Student: The target is the S4 RNA-binding domain of tyrosine--tRNA ligase from Desulfosudis oleivorans: IPAFVLFHTVGLADSKGQARRLIQQGGGYVNDRRIESDEYRVSAEDLDDAKIVLRAGKKRYHTIVVRKG

The starting design is a 76-residue minibinder: SENELKKALKKFSKKVQKEIEKLLEKLIRLVKKKEGDDEGLIQLIISLLITAAERGDPELVLETLRDLIEDYEKQQ

Here is the predicted structure of the unmutated complex.
């Protein structure tokens, strides 16, 4: 899944373009690891304890909880 | 889970629910062709769509589905 889609869909960026620029400028994080490319794809390997924490800058974050059902 | 997604979609019109389900079926087929039977990835996609639906905008759910479909179609 493209990381920029995640940031837009969860509301950390107002548009897909803004999400791409956020990541290009080094302000996008997955599980506290800075994303270095706006082409980065989030996968099941990014899950940590069934969660993925997205962070935009210093204080804005959203946690995706993956629930089996 | 697909059941949790269906619950989150119940607040939308039946027309929107059918369009979302149609696009989701297509997306799952594309993901399975490109990535194989990666249940973790499929459940991550479903969880993302639940998040979009919980934000209350059916157009966000549709946009997310279309973005993912387009992305997987480009990976050929």
């Amino acid at each position: 899944i493209p990381a920029f889609v995640l940031f837009h869909t969860v509301g950390l960026a107002d548009s897909k373009g803004q999400a791409r620029r956020l990541i290009q400028q080094g302000g996008g994080y997955v599980n506290d690891r800075r994303i270095e490319s706006d082409e980065y794809r989030v996968s099941a390997e990014d899950l940590d304890d069934a969660k993925i924490v997205l962070r935009a800058g210093k204080k804005r974050y959203h946690t995706i909880v993956v629930r089996k059902g | 889970s697909e059941n949790e997604l269906k619950k989150a979609l119940k607040k939308f019109s039946k027309k929107v629910q059918k369009e979302i389900e149609k696009l989701l079926e297509k997306l799952i087929r594309l993901v399975k062709k490109k990535e194989g039977d990666d249940e973790g990835l499929i459940q991550l996609i479903i969880s993302l769509l639940i998040t979009a639906a919980e934000r209350g905008d059916p157009e966000l759910v549709l946009e997310t589905l279309r973005d993912l479909i387009e992305d997987y179609e480009k990976q050929q």

Where do they meet?

Tutor: Mostly along the binder's third and fourth helices. They cover a nonpolar target patch that includes I1, V5, L6, V10 and V66, bordered by the charged K16 and R41. The structures and the effect of every swap are inferred from computer predictions, not measured. Each variant is compared with the parent sequence, the best design so far, and replaces it only by ranking better.

Student: Binder Q43, in helix 3, grazes target V66, R67 and K68. What does Q43→N do?

Tutor: The ranking hardly moves. The shorter amide brushes target V66, R67 and G69, apparently exchanging one marginal contact for another.

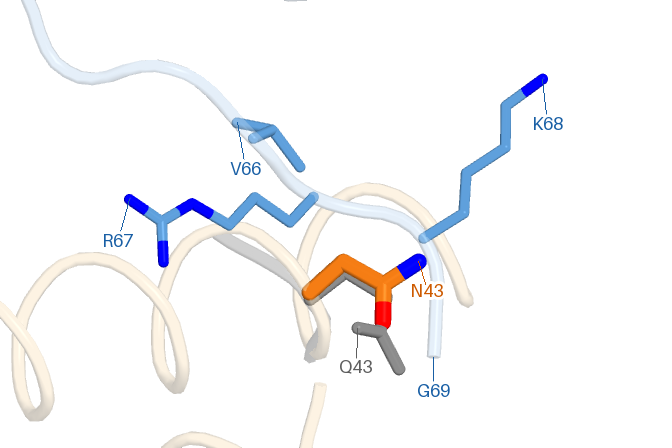
Q43→N, with the old side chain in gray, the new one in orange, and target V66, R67, K68 and G69 in blue. Each close-up shows one of several predicted models, with close polar atoms joined by dashes; a bond that most other predictions lack is treated as absent in the text.

Student: In the same helix, T51 rests against target V10. How about T51→V?

Tutor: That ranks better, and V51 enters the parent sequence. It still meets target V10. Valine has nearly threonine's shape, with a methyl in place of the hydroxyl, which probably suits this nonpolar neighbor.

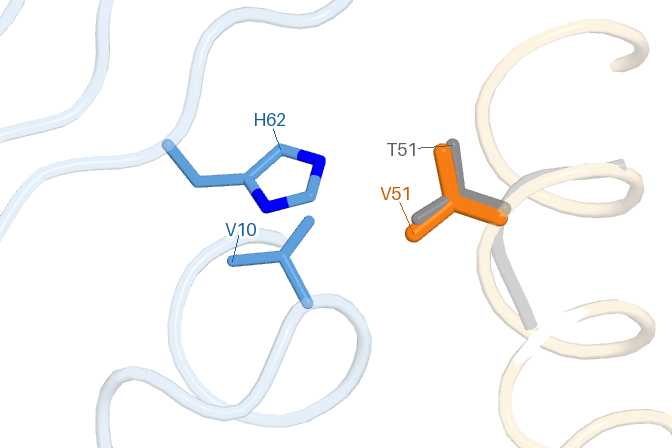
T51→V beside target V10 and H62.

Student: E4, in binder helix 1, lies against target R67 and forms a salt bridge with it. And E4→D?

Tutor: It ranks about the same, so E4 stays. The shorter aspartate loses the packing but keeps the salt bridge, suggesting that the packing adds little.

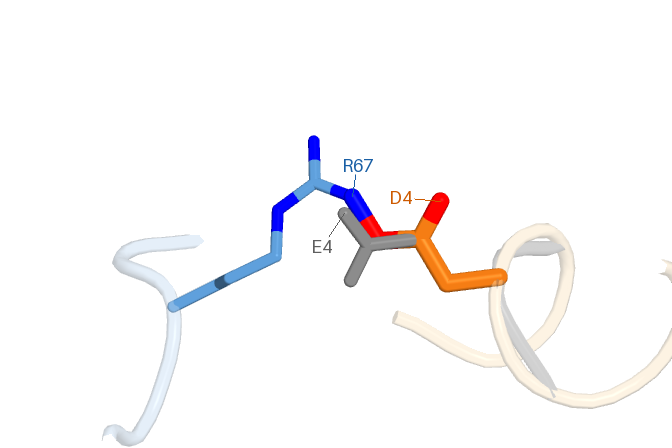
E4→D with target R67.

Student: Binder L44, in helix 3, touches target I1, I52 and V66. What happens with L44→P?

Tutor: The variant ranks worse. Proline meets target L47 and V66 but gives up I1 and I52, and new contacts elsewhere, such as binder L41 with target S43, do not compensate. Proline has less reach and lacks the backbone NH that a helix uses for hydrogen bonding, so both packing and helix geometry may suffer.

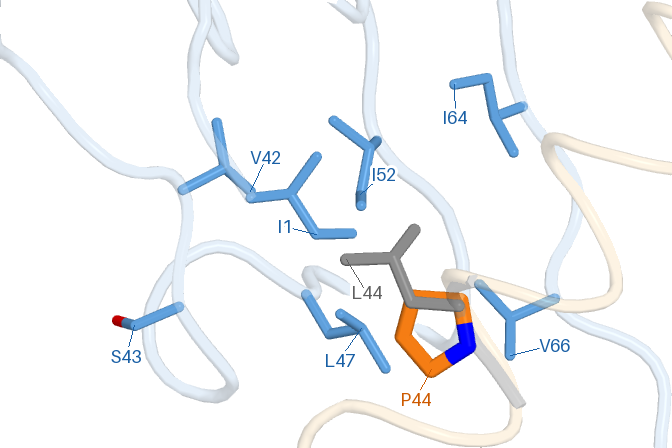
L44→P among target I1, L47, I52, I64 and V66.

Student: L30, in binder helix 2, has no lasting contact with the target. How does L30→A fare?

Tutor: It ranks better and is carried forward. Alanine makes no lasting contact either, but binder Y72 gains a hydrogen bond to the backbone of target I1, while binder E63 stops packing against target K16. A smaller side chain might let the helices settle differently, an indirect effect at most.

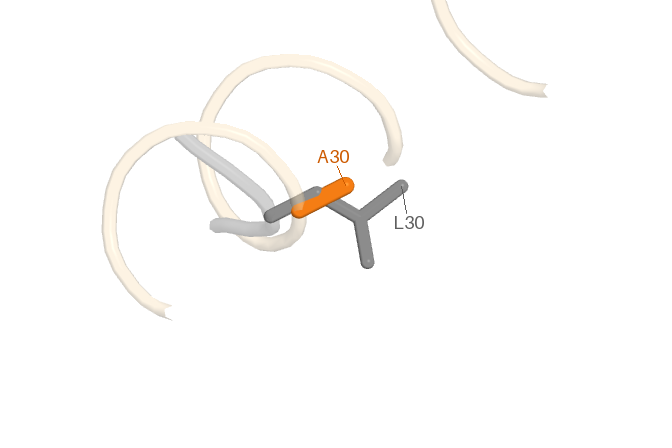
L30→A, with no target residue close enough to draw.

Student: In this parent sequence, Q43 skims target V66, R67 and G69. What does Q43→N do here?

Tutor: Again the two rank about level, and Q43 remains. Asparagine lightly touches those residues and target K68, so the length of this amide seems to matter little.

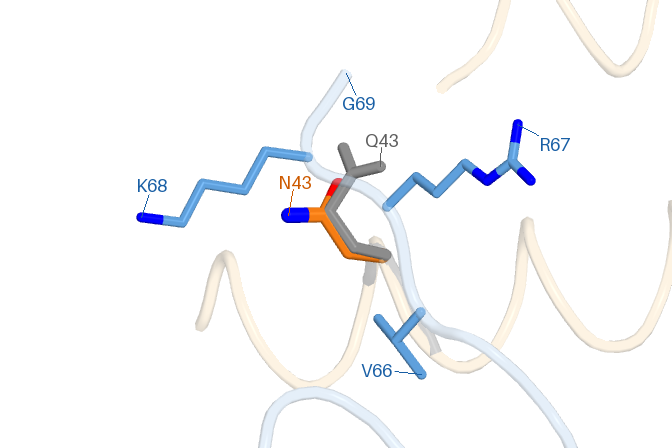
Q43→N near target V66, R67, K68 and G69.

Student: I50 is in binder helix 3 but has no consistent target partner. What about I50→L?

Tutor: There is no real change in rank. Leucine finds no partner either, and one similarly sized nonpolar residue presumably serves as well as the other.

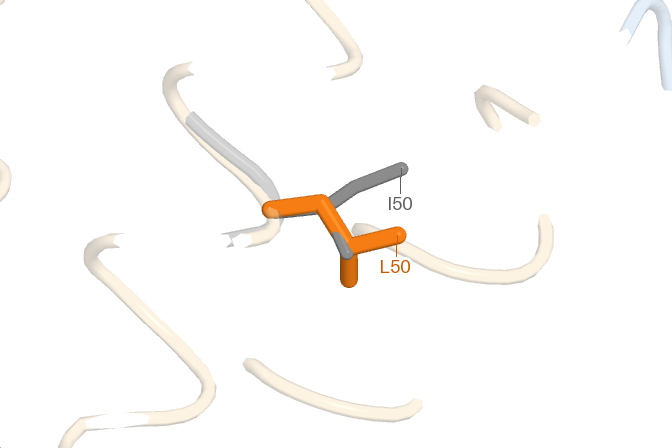
I50→L, with no target residue within drawing range.

Student: Nearby, binder L48 sits against target L6 and T9. How does L48→P compare?

Tutor: It ranks worse. Proline touches target L6, T9 and V10, and binder Q43 and L44 pick up contacts. However, binder L44 leaves target I1, binder S47 stops packing against target V66, and binder R55 loses its hydrogen bond to the backbone of target T9. A proline within helix 3 probably distorts the surface that its neighbors present.

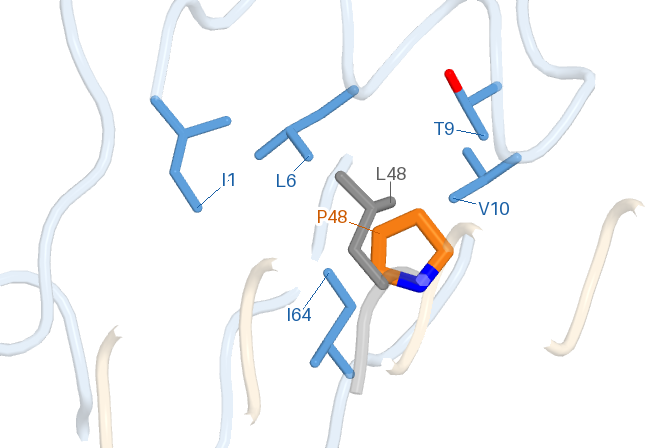
L48→P facing target I1, L6, T9, V10 and I64.

Student: Binder E35, in helix 2, makes no steady contact across the interface. And E35→M?

Tutor: The rank is essentially unchanged, so E35 stays. Methionine does not engage the target either, and the charge here appears unimportant to the interface.

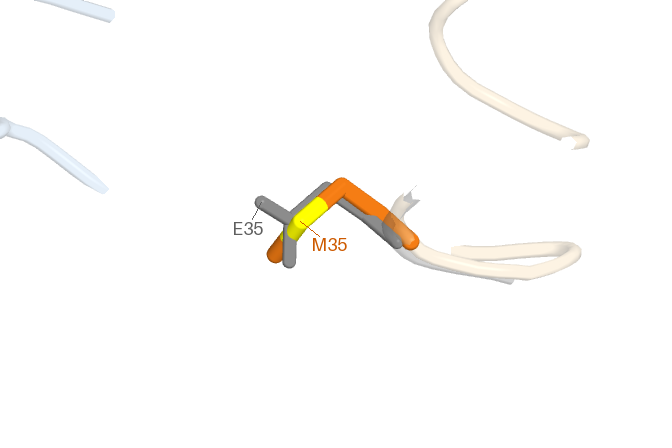
E35→M, with no target residue near enough to show.

Student: Binder L41, in helix 3, leans on target I1. What comes of L41→A?

Tutor: A variant that ranks far worse. Alanine loses target I1 and only grazes target A44, and the hydrogen bond from binder Y72 to I1 disappears too. Although binder L48 now reaches I1, that seems a poor substitute for a large nonpolar side chain at position 41.

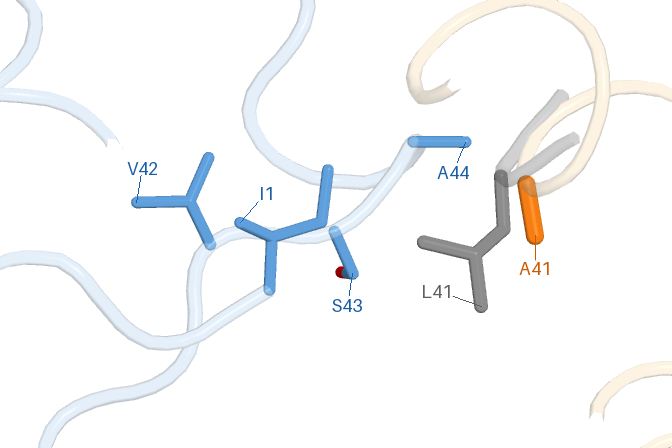
L41→A with target I1, V42, S43 and A44.

Student: What about Y72→N, in binder helix 4? The tyrosine makes that hydrogen bond to the backbone of target I1.

Tutor: This one also ranks far worse. Asparagine holds no steady target contact, though binder D67, L68 and Q75 gain packing. It can form hydrogen bonds, but is probably too short to span the gap that tyrosine crosses.

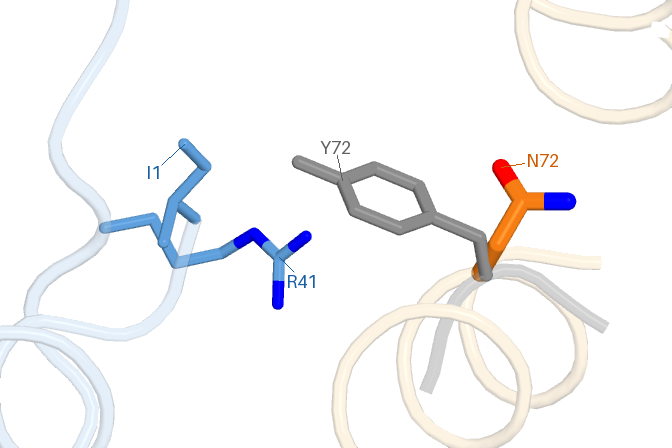
Y72→N near target I1 and R41.

Student: K34, in binder helix 2, has no regular contact with the target. How does K34→V do?

Tutor: It ranks better, so V34 joins A30 and V51 in the parent sequence. Valine has no regular target contact either, and the contacts do not explain the gain.

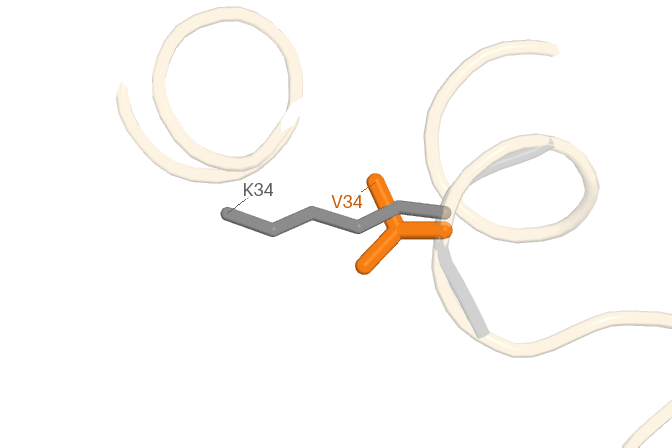
K34→V, with no target residue close enough to appear.

Student: Binder L68, in helix 4, presses against target V5. What does L68→Y give?

Tutor: The variant ranks far worse. Tyrosine reaches both I1 and V5 of the target, but helix 3 pays for it: binder L44, S47 and L48 lose their packing with target I1, V66 and T9, respectively. Despite some new contacts elsewhere, the bulky ring likely pushes the surfaces out of their earlier fit.

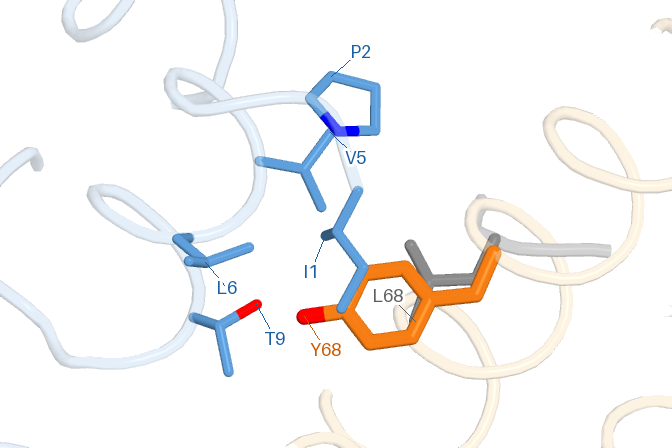
L68→Y among target I1, P2, V5, L6 and T9.

Student: Binder S47, in helix 3, hydrogen-bonds to the backbone of target V65 and touches target V66. And S47→V?

Tutor: Valine ranks worse. It lies against target I64 and V66 but has no hydroxyl for the hydrogen bond, and binder S1 also parts from target G69. The likely lesson is that an exposed backbone group needs a polar partner, even among nonpolar side chains.

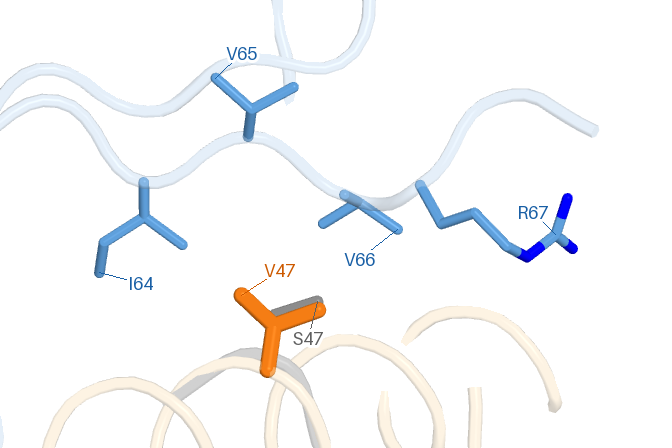
S47→V alongside target I64, V65, V66 and R67.

Student: Back at binder L68, which contacts target V5, what about L68→Q?

Tutor: That ranks worse than the parent sequence. Glutamine only skims target I1, P2 and V5. Binder L44 and L48 gain contacts, but along helix 4, T64, D67 and D71 lose packing with target T9, K16 and P2, respectively. Taken with tyrosine, this suggests that the position favors a nonpolar side chain of moderate size.

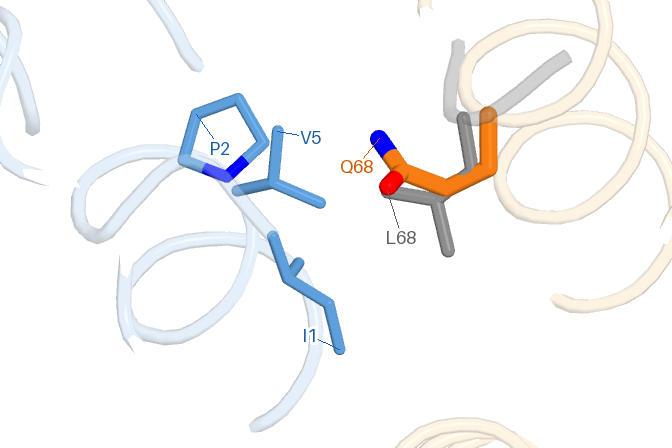
L68→Q beside target I1, P2 and V5.

Student: With V34 in place, binder L41 still rests on target I1. How does L41→A fare now?

Tutor: Once more it ranks far worse. Alanine just brushes target A44, binder Y72 again loses its bond to target I1, and binder L68 also leaves target V5. The repeat supports the idea that L41 helps hold I1 where Y72 can reach it.

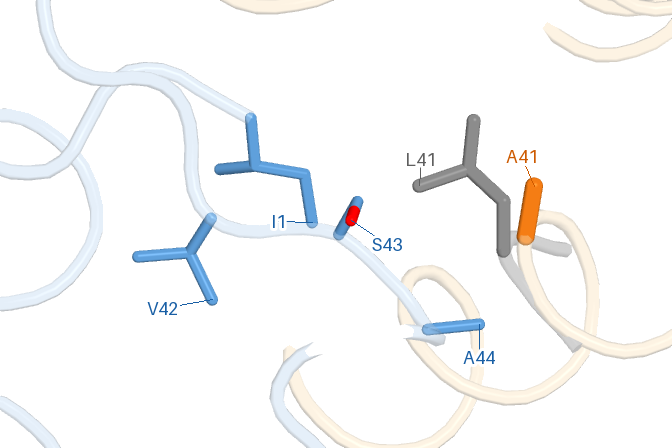
L41→A near target I1, V42, S43 and A44.

Student: Binder I45, in helix 3, also touches target I1. What is the effect of I45→V?

Tutor: It comes out about even, and I45 stays. Valine preserves the contact with target I1, so isoleucine's extra carbon looks dispensable.

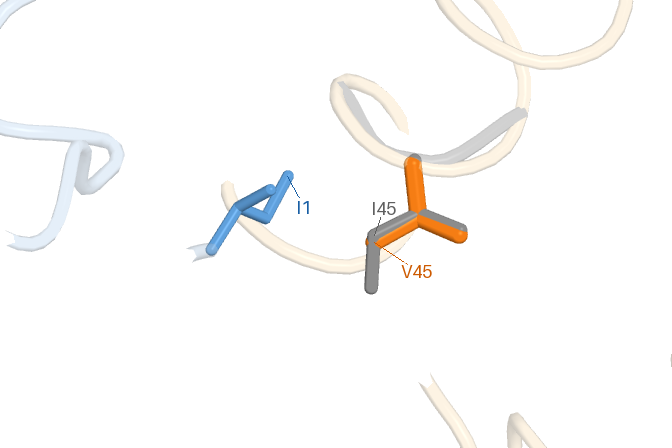
I45→V next to target I1.

Student: D67, in binder helix 4, lies against target K16 and forms a salt bridge with it. What about D67→W?

Tutor: It ranks much the same and is not kept. Tryptophan spreads over target P2, F4, V5 and K16, but the salt bridge goes, and binder L68 and D71 lose their packing with target V5 and P2. The gains and losses plausibly cancel.

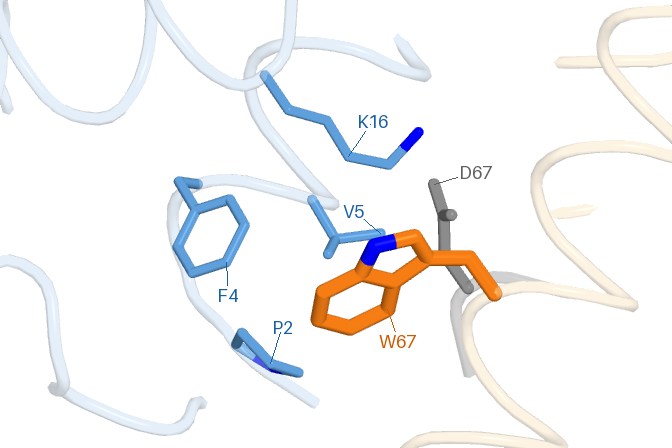
D67→W with target P2, F4, V5 and K16.

Student: And I45→W, where the binder's isoleucine meets target I1?

Tutor: Here tryptophan ranks far worse. It still touches target I1, but binder L41 and L44 both lose that residue, and binder S47 loses its packing with target V66. New contacts elsewhere do not make up for this. Since valine is tolerated, the likely problem is bulk crowding the neighbors away from I1.

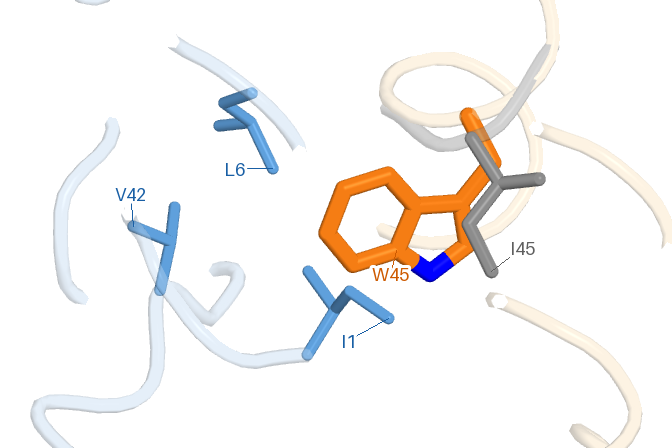
I45→W among target I1, L6 and V42.

Student: Which design is best overall?

Tutor: The one carrying T51→V, L30→A and K34→V. It ranks far better than the start and its predicted interface is confident, though whether it really binds is unknown. Its sequence is: SENELKKALKKFSKKVQKEIEKLLEKLIRAVKKVEGDDEGLIQLIISLLIVAAERGDPELVLETLRDLIEDYEKQQ

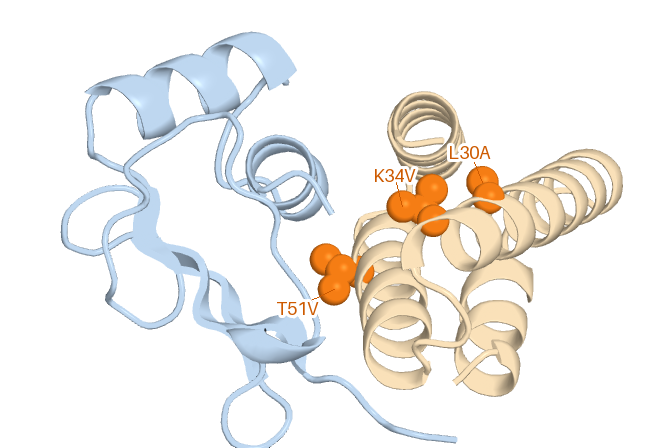
The final complex, with the target in pale blue, the binder in pale orange, and the side chains from L30→A, K34→V and T51→V as orange spheres.

Student: So what does this target want from a binder?

Tutor: The predictions favor a close nonpolar fit around target I1, supplied by binder L41, L44 and I45. Position 41 needs more reach than alanine offers, while 45 accepts isoleucine or valine. The nonpolar surface continues with binder L48 against target L6 and T9, binder L68 against target V5, and valine in preference to threonine at 51, against target V10.

They also favor polar groups that reach the target's backbone: binder S47 to V65, and binder Y72 to I1. At the rim, binder E63 and D67 pair with target K16, and binder D71 with target R41, although tryptophan can stand in at 67. Conservative swaps at binder positions 4, 43 and 50 make little difference. Away from the interface, A30 and V34 are favored in helix 2 for reasons that remain uncertain.

The binder changes that the predictions disfavor are proline at 44 or 48, tryptophan at 45, tyrosine or glutamine at 68, alanine at 41, and swaps that give up the hydrogen bonds made by 47 and 72.